The binder covered a loop-rich surface of an MmcQ/YjbR family DNA-binding protein from Bacillota, where aromatic side chains lay among charged and polar ones. All structures and outcomes here were computed, with no measured affinity behind them.

Target: MERQELINLVLELTNSYEDYPFNNNKREKILWTAIRQKSNKKIICLIFEKDNVLLIDLKLSPEHGEEARQISGVFPGYHMNKTHWNTVSVNHTSLTQEGLIQMIKESDKLTQK

Starting antibody Fv: VH: QVQLQESGPGLVKPSETLSLTCTVSGFSLRYFALHWVRQAPGKGLEWLGVIGLEDNTYYNTPFTSRLTISVDTSKNQFSLKLSSVTAADTAVYYCAREELGTIAHWGQGTLVTVSS VL: EIVLTQSPDFQSVTPKEKVTITCRASQSVGNRLHWYQQKPDQSPKLLIKHASTLQSGIPSRFSGSGSGTDFTLTINSLEAEDAATYYCQQDFRDFYTFGQGTKLEIK

Predicted structure:
């Protein structure tokens, strides 16, 4: 799955928009996309690359997050709190595509409030 | 071009509140986890806390009742307040920006001395 | 709280020697372990990220290894400018911690 395909998947599953924190700073080594709720502007996910690995940060309940991290390719979150946020290595994981979609939907639901 | 600089009074009296400001440039505050770290003279680094995206804060356990970290995006600043200080709070205070779990960008540090 | 314990606390070393510094975590941190160098009167400087990845601009004589609870920083041929204090740091849990530091001095 390519970066743009992942962005499009999240946009299709949610009522959201893309936001880019680095549009005016070309020196940053990490370029990420924030996908935000249209309703309240909260971050649904962060999409970025580390060492050419495509990553997504997703909000889960603390209980689900602890279980999800037992799956290969699911890690404690970056730049977000690690109680709720989890990083998925999209192309290097035992998580199924259906599992990823359910995590996106959970993050969407948890960030609507 | 990523720059952080601490500012504030270098001397604070015991029992008062230590207040520091970190002024940043070269990046947008709202997209980065921002840290305060201190170092007592001749001692090691001590992590104080972080303000993450969407103003989520986490404080090191000894400081949870005394420490406040906040952001003012309109001024490109984030701040530290440490209440009820004692001589044990004398240290160099650093502000810093996180990058993928690392504390990769540091201010130059400012010495705060707590003395009567 | 994840406690990081470094060894040794202090080492006096001769230039061109190989130096190793260890960091032990009180519980597994995966690869979420990073190394810093701090020279006197300077801010810390990131050397190694995620156990083994060299930060851009850091000399190749520095390397890191390990995972889980046991980590090593290696300086393969020590130079005089490497006299400094070295720290490990973890971001596996919300409460970040540093090791107590290892001071290297040049004989």

Numbering ran sequentially along each chain. Binder residues are marked VH or VL, and unmarked residues are the target's. Each design was built on the baseline, the best design so far.

The first design was VL R32H + R93T. VL R32 had hydrogen-bonded to the backbone of P76 and G77 and rested against P76 and Y78, while VL R93 formed a salt bridge with E66. The predicted interface was far worse than the baseline's. No reliable pose emerged, perhaps because both polar anchors were gone.

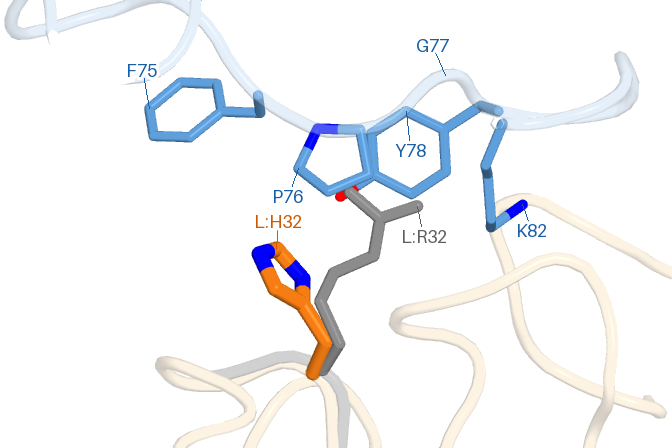
VL R32H on the baseline pose near P76, G77 and Y78, with the old side chain gray, the new one orange and target residues blue. Each close-up shows one of several predicted models, with close polar atoms joined by dashes; the description keeps to bonds found in a majority of the models.

Next came VH F27L + Y31H + R97G. VH F27 had no lasting contact, VH Y31 hydrogen-bonded to D19 and touched P21, and VH R97 paired with E28. Modelled recognition was far poorer. VH H31 only grazed F22, W32 and H79, the other new residues made no stable contact, and VH R30 lost its D19 salt bridge. Releasing both acidic partners without replacement probably explained it.

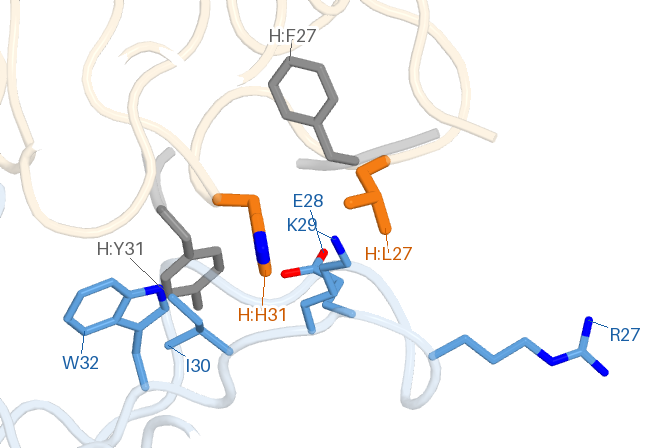
VH Y31H + F27L with E28, I30 and W32, the baseline overlaid on the new pose.

VL R32I + H50Q replaced the arginine at P76 and G77 and a histidine that touched K50 and hydrogen-bonded to Y78. Binding dropped sharply, per the model. The pose was uncertain, but isoleucine's side chain could not have supplied arginine's hydrogen bonds.

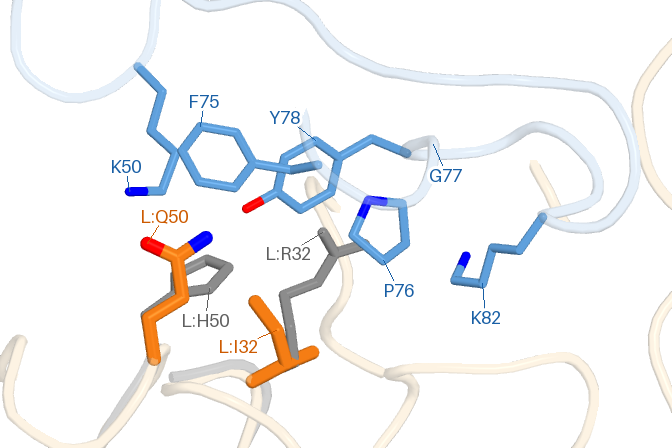
VL R32I + H50Q on the baseline pose near K50, P76 and Y78.

VH L53I + VL R32Y changed the same arginine and a leucine lying against L46, H79 and M80. The pair was flagged as probably far looser in the prediction. With no dependable structure, the loss could not be traced to particular contacts.

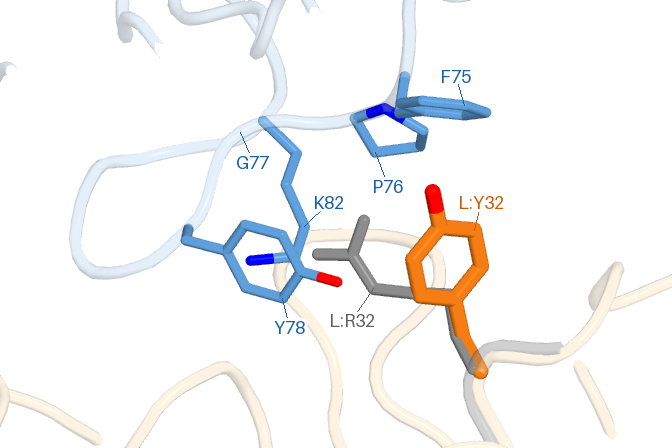
VL R32Y on the baseline pose near P76, G77 and Y78.

VH L100N + VL R32V altered that arginine and a leucine nestled among I30, F48, K50 and Y78, its backbone bonded to H79. The computed interface was much worse. The binder could not be placed reliably; plausibly asparagine suited the greasy patch poorly and valine could not hold the target backbone.

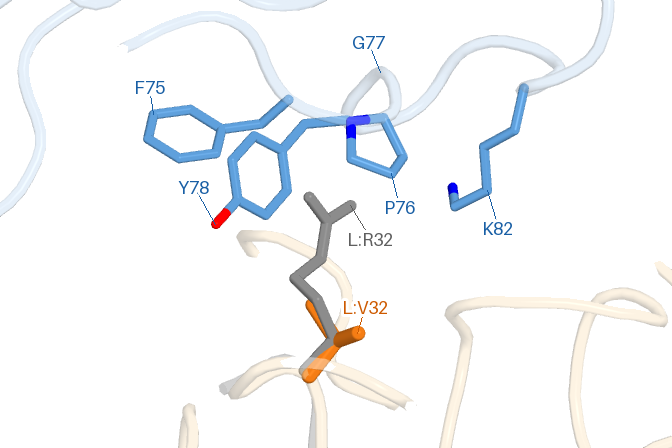
VL R32V on the baseline pose near P76, G77 and Y78.

VH G26F + E54R replaced a glycine that brushed E28 and a glutamate that touched I43 and bonded to its backbone. Predicted recognition was far poorer. No clear pose resulted, leaving both the added bulk and the reversed charge as possible causes.

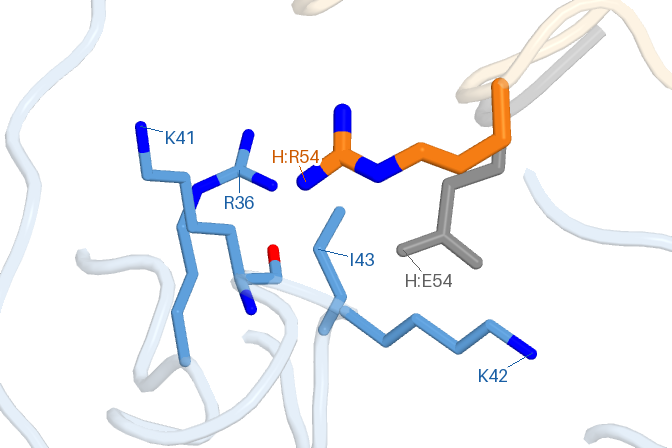
VH E54R on the baseline pose near R36, K41, K42 and I43.

VH F32Y + VH L100W + VL D91S followed. VH F32 had leaned on F22 and W32, VH L100 filled the patch around I30, and VL D91 touched K82. Modelled binding fell steeply. The pose shifted: VH Y32 bonded to E28, VH W100 met F75, Y78 and T87, and VL S91 scarcely reached K82. Bonds to D19 and I43 vanished, suggesting that the larger rings fitted only by displacing the binder.

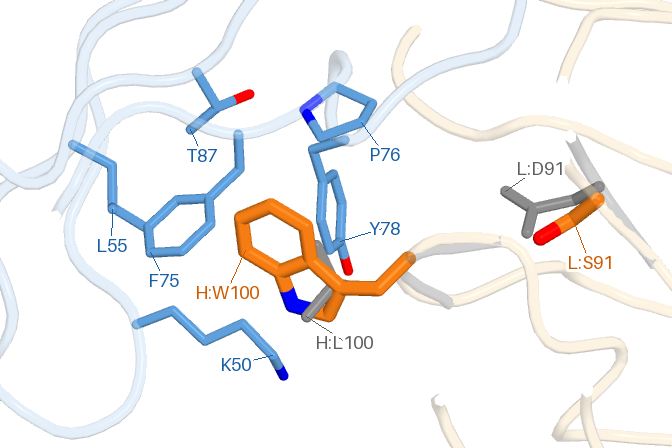
VH L100W + VL D91S with F75, Y78 and T87, the baseline overlaid on the new pose.

VH Y31N + L53I changed the tyrosine at D19 and P21 and the leucine at L46, H79 and M80. It was flagged as probably far tighter in the prediction and became the baseline. In a shifted pose, VH N31 bonded to the P21 backbone, lay against F22 and used its own backbone to bond to H79. VH I53 and VH F32 touched H79, and VH E54 traded its I43 bond for a K59 salt bridge. The smaller asparagine may have allowed a closer seat that outweighed losing D19, though neither mutation was tested alone.

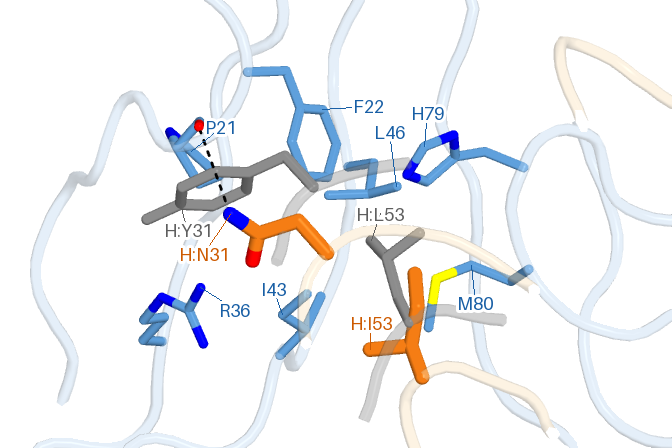
VH Y31N + L53I with P21, F22, H79 and M80.

VH I103L + VL R32Y combined a position without stable target contact and the arginine holding P76 and G77. The predicted interface was far worse than the new baseline's. VL Y32 lay against F75, P76, Y78 and K82 and kept the P76 bond, but not the G77 bond. VL D91 lost its packing against K82 and VL Y96 its bond to it, so the ring may have disturbed its neighbours.

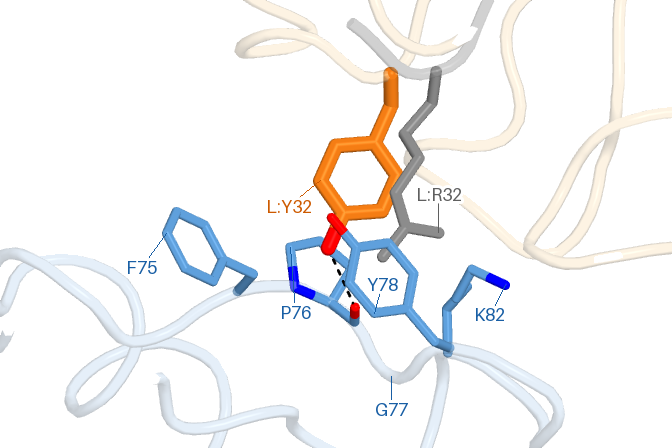
VL R32Y with F75, P76, G77, Y78 and K82.

VH G101D + VL F92Y replaced a glycine grazing K82 and a phenylalanine resting on P76. Computed recognition was much poorer. VH D101 gained a K82 salt bridge and a bond to the H79 backbone, but VH E98 lost its own K82 bridge and VL Y92 hardly touched P76. The new acid seemed to displace an existing partner of the lysine.

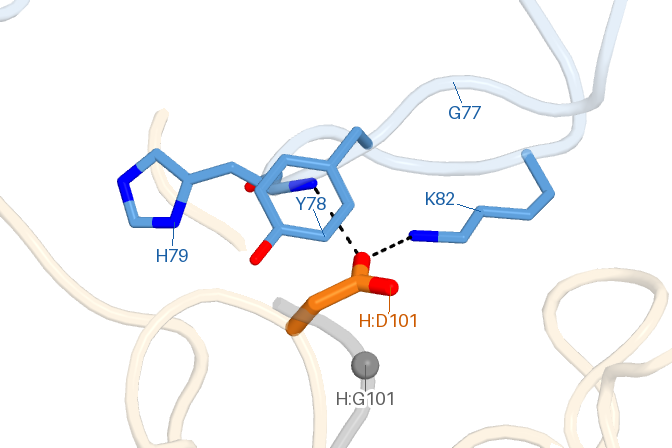
VH G101D with Y78, H79 and K82.

In VH A33P + N56D + T57K, only the asparagine had touched the target, lightly, at N81. Binding rose, per the model, and this became the baseline. VH P33 settled against H79 and VH D56 hydrogen-bonded to N81, while VH K57 made no lasting contact. VH G26 gained a backbone bond to N25, although VH E54 lost K59 and W85. The added contacts, and perhaps a loop stiffened by proline, could account for the gain.

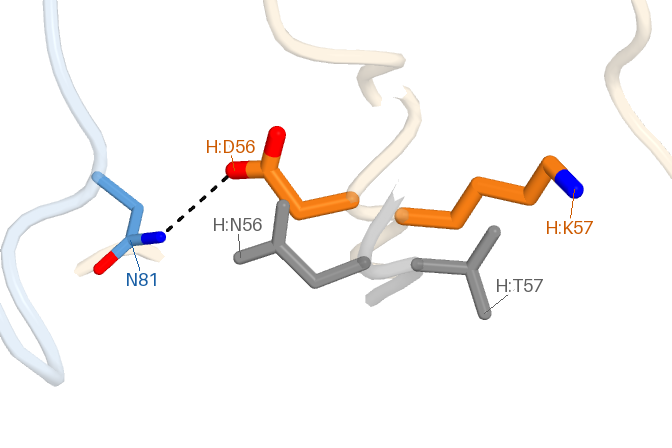
VH N56D + T57K with N81.

VL D91Q + R93K changed residues that formed salt bridges with K82 and E66, respectively. The prediction flagged it as probably looser. Both new side chains made only glancing contact. Neutral glutamine could not form an ion pair, and lysine apparently lacked arginine's reach or geometry despite keeping the charge.

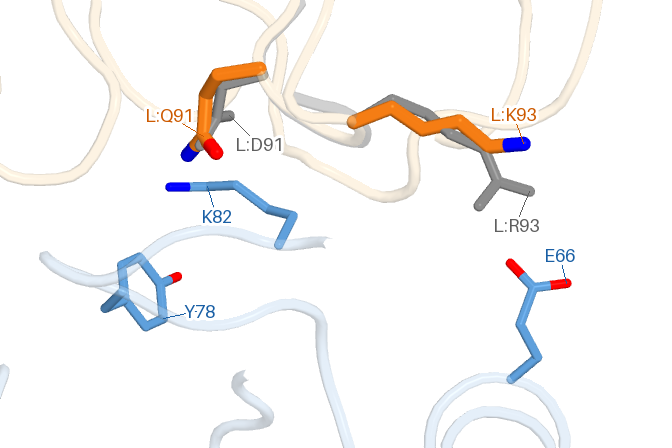
VL D91Q + R93K with E66, Y78 and K82.

VL R32I + H50Q + Y96E replaced the arginine at P76 and G77, the histidine on Y78, and a tyrosine that flanked and hydrogen-bonded to K82. The modelled interface was far worse. VL I32 and VL E96 made no stable contact, and VL Q50 only skimmed K50 and Y78. Much of the VL grip on this loop seemed lost, and the added acid did not capture K82.

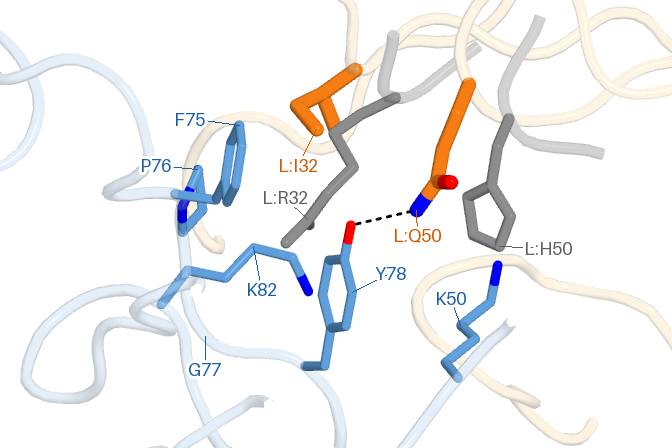
VL R32I + H50Q with K50, P76, Y78 and K82.

Next was VH N31D + L100D. VH N31 had touched F22 and bonded to N24 and H79, while VH L100 sat among I30, W32, K50 and Y78. Predicted recognition was far poorer. VH D31 kept F22 and H79 but lost N24. VH D100 retained only Y78 and lay near E28, so lost hydrophobic packing and charge repulsion probably both contributed.

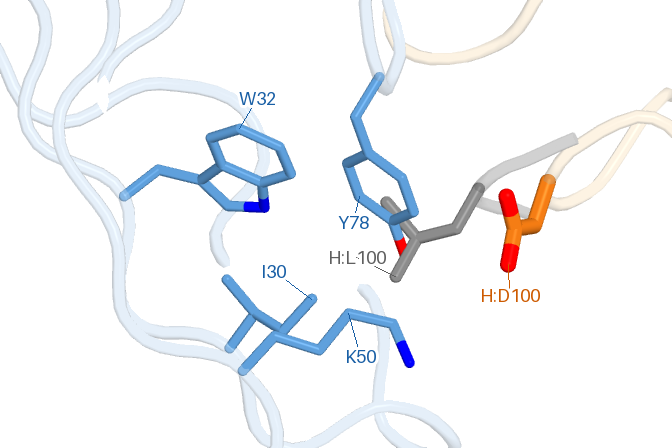
VH L100D with I30, W32, K50 and Y78.

VL D91S + F92Y + D94N altered a K82 salt bridge partner, the ring on P76, and an aspartate touching N81 and bonded to K82 and T83. Modelled binding dropped. VL Y92 stayed on P76, VL N94 lost N81 and the T83 backbone bond, and VL S91 only brushed K82. VH E98 also lost its bridge, suggesting that the lysine's charge was poorly compensated.

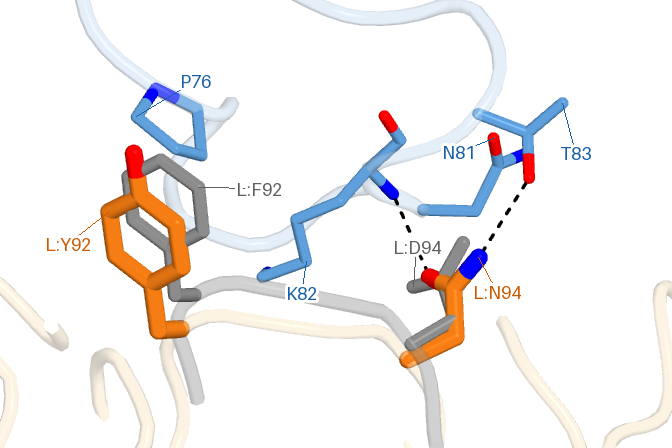
VL F92Y + D94N with P76, N81, K82 and T83.

VH S28M + E98W replaced a serine bonded to N24 and a glutamate paired with K82. It was flagged as probably much looser in the model. The pose moved, with VH W98 against Y78 and H79 and VH M28 lacking stable contact. Aromatic packing apparently could not repay the lost polar bonds.

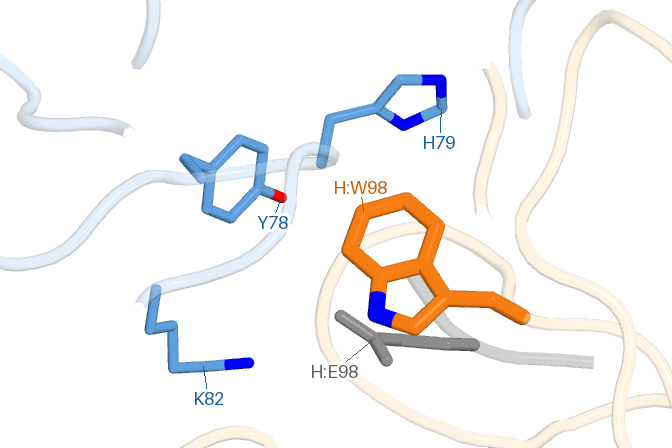
VH E98W with Y78, H79 and K82.

VH F32E + VH L100I + VL R32K changed the ring against E28 and H79, the leucine in the I30 patch, and the arginine at P76 and G77. The computed interface was far worse. No trustworthy pose was available to explain it, though an acid near E28, altered branching and lysine's more limited hydrogen bonding were all candidates.

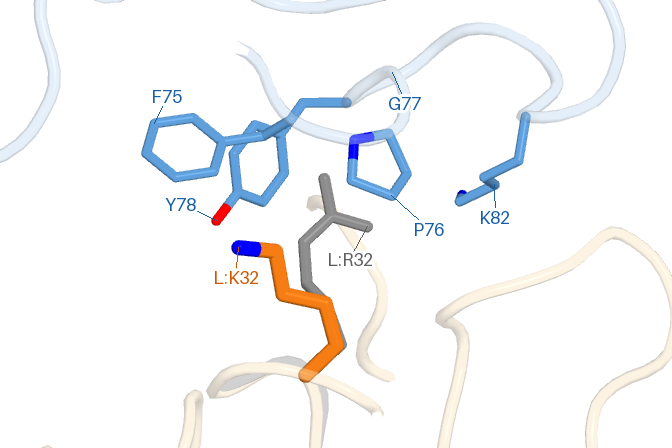
VL R32K on the baseline pose near P76, G77 and Y78.

The best design overall carried VH Y31N + A33P + L53I + N56D + T57K, with VL unchanged, and was predicted to bind far better than the start.

Final Fv: VH: QVQLQESGPGLVKPSETLSLTCTVSGFSLRNFPLHWVRQAPGKGLEWLGVIGIEDDKYYNTPFTSRLTISVDTSKNQFSLKLSSVTAADTAVYYCAREELGTIAHWGQGTLVTVSS VL: EIVLTQSPDFQSVTPKEKVTITCRASQSVGNRLHWYQQKPDQSPKLLIKHASTLQSGIPSRFSGSGSGTDFTLTINSLEAEDAATYYCQQDFRDFYTFGQGTKLEIK

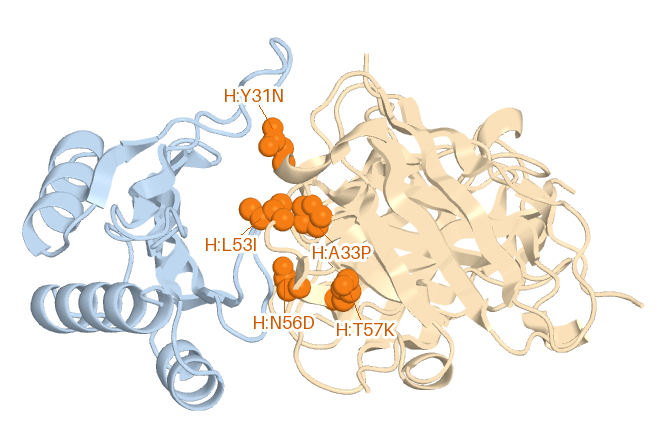
The final complex, with the target pale blue, the binder pale orange and side chains changed from the start as orange spheres.

The predictions favored a binder that gripped the target from P76 to T83 with both chains. They favored arginine at VL 32 for the P76 and G77 backbone, with VL F92 on P76 and VL H50 on Y78. Around K82 and T83 they favored acids at VH 98, VL 91 and VL 94, plus tyrosine at VL 96. Arginines at VL 93 and VH 97 supplied salt bridges to E66 and E28.

Elsewhere on VH, they favored leucine at 100 for the patch of I30, W32, K50 and Y78. Asparagine at 31, phenylalanine at 32, proline at 33 and isoleucine at 53 fitted around F22 and H79, and aspartate at 56 met N81.

They disfavored designs that replaced VL R32, removed the acids around K82, crowded in another at VH 101, introduced acids near E28, or put tryptophan at VH 98 or VH 100. Because every design combined mutations, each preference remained an inference, but new contacts tended to fare best in the predictions when the anchors on P76, G77 and K82 stayed intact.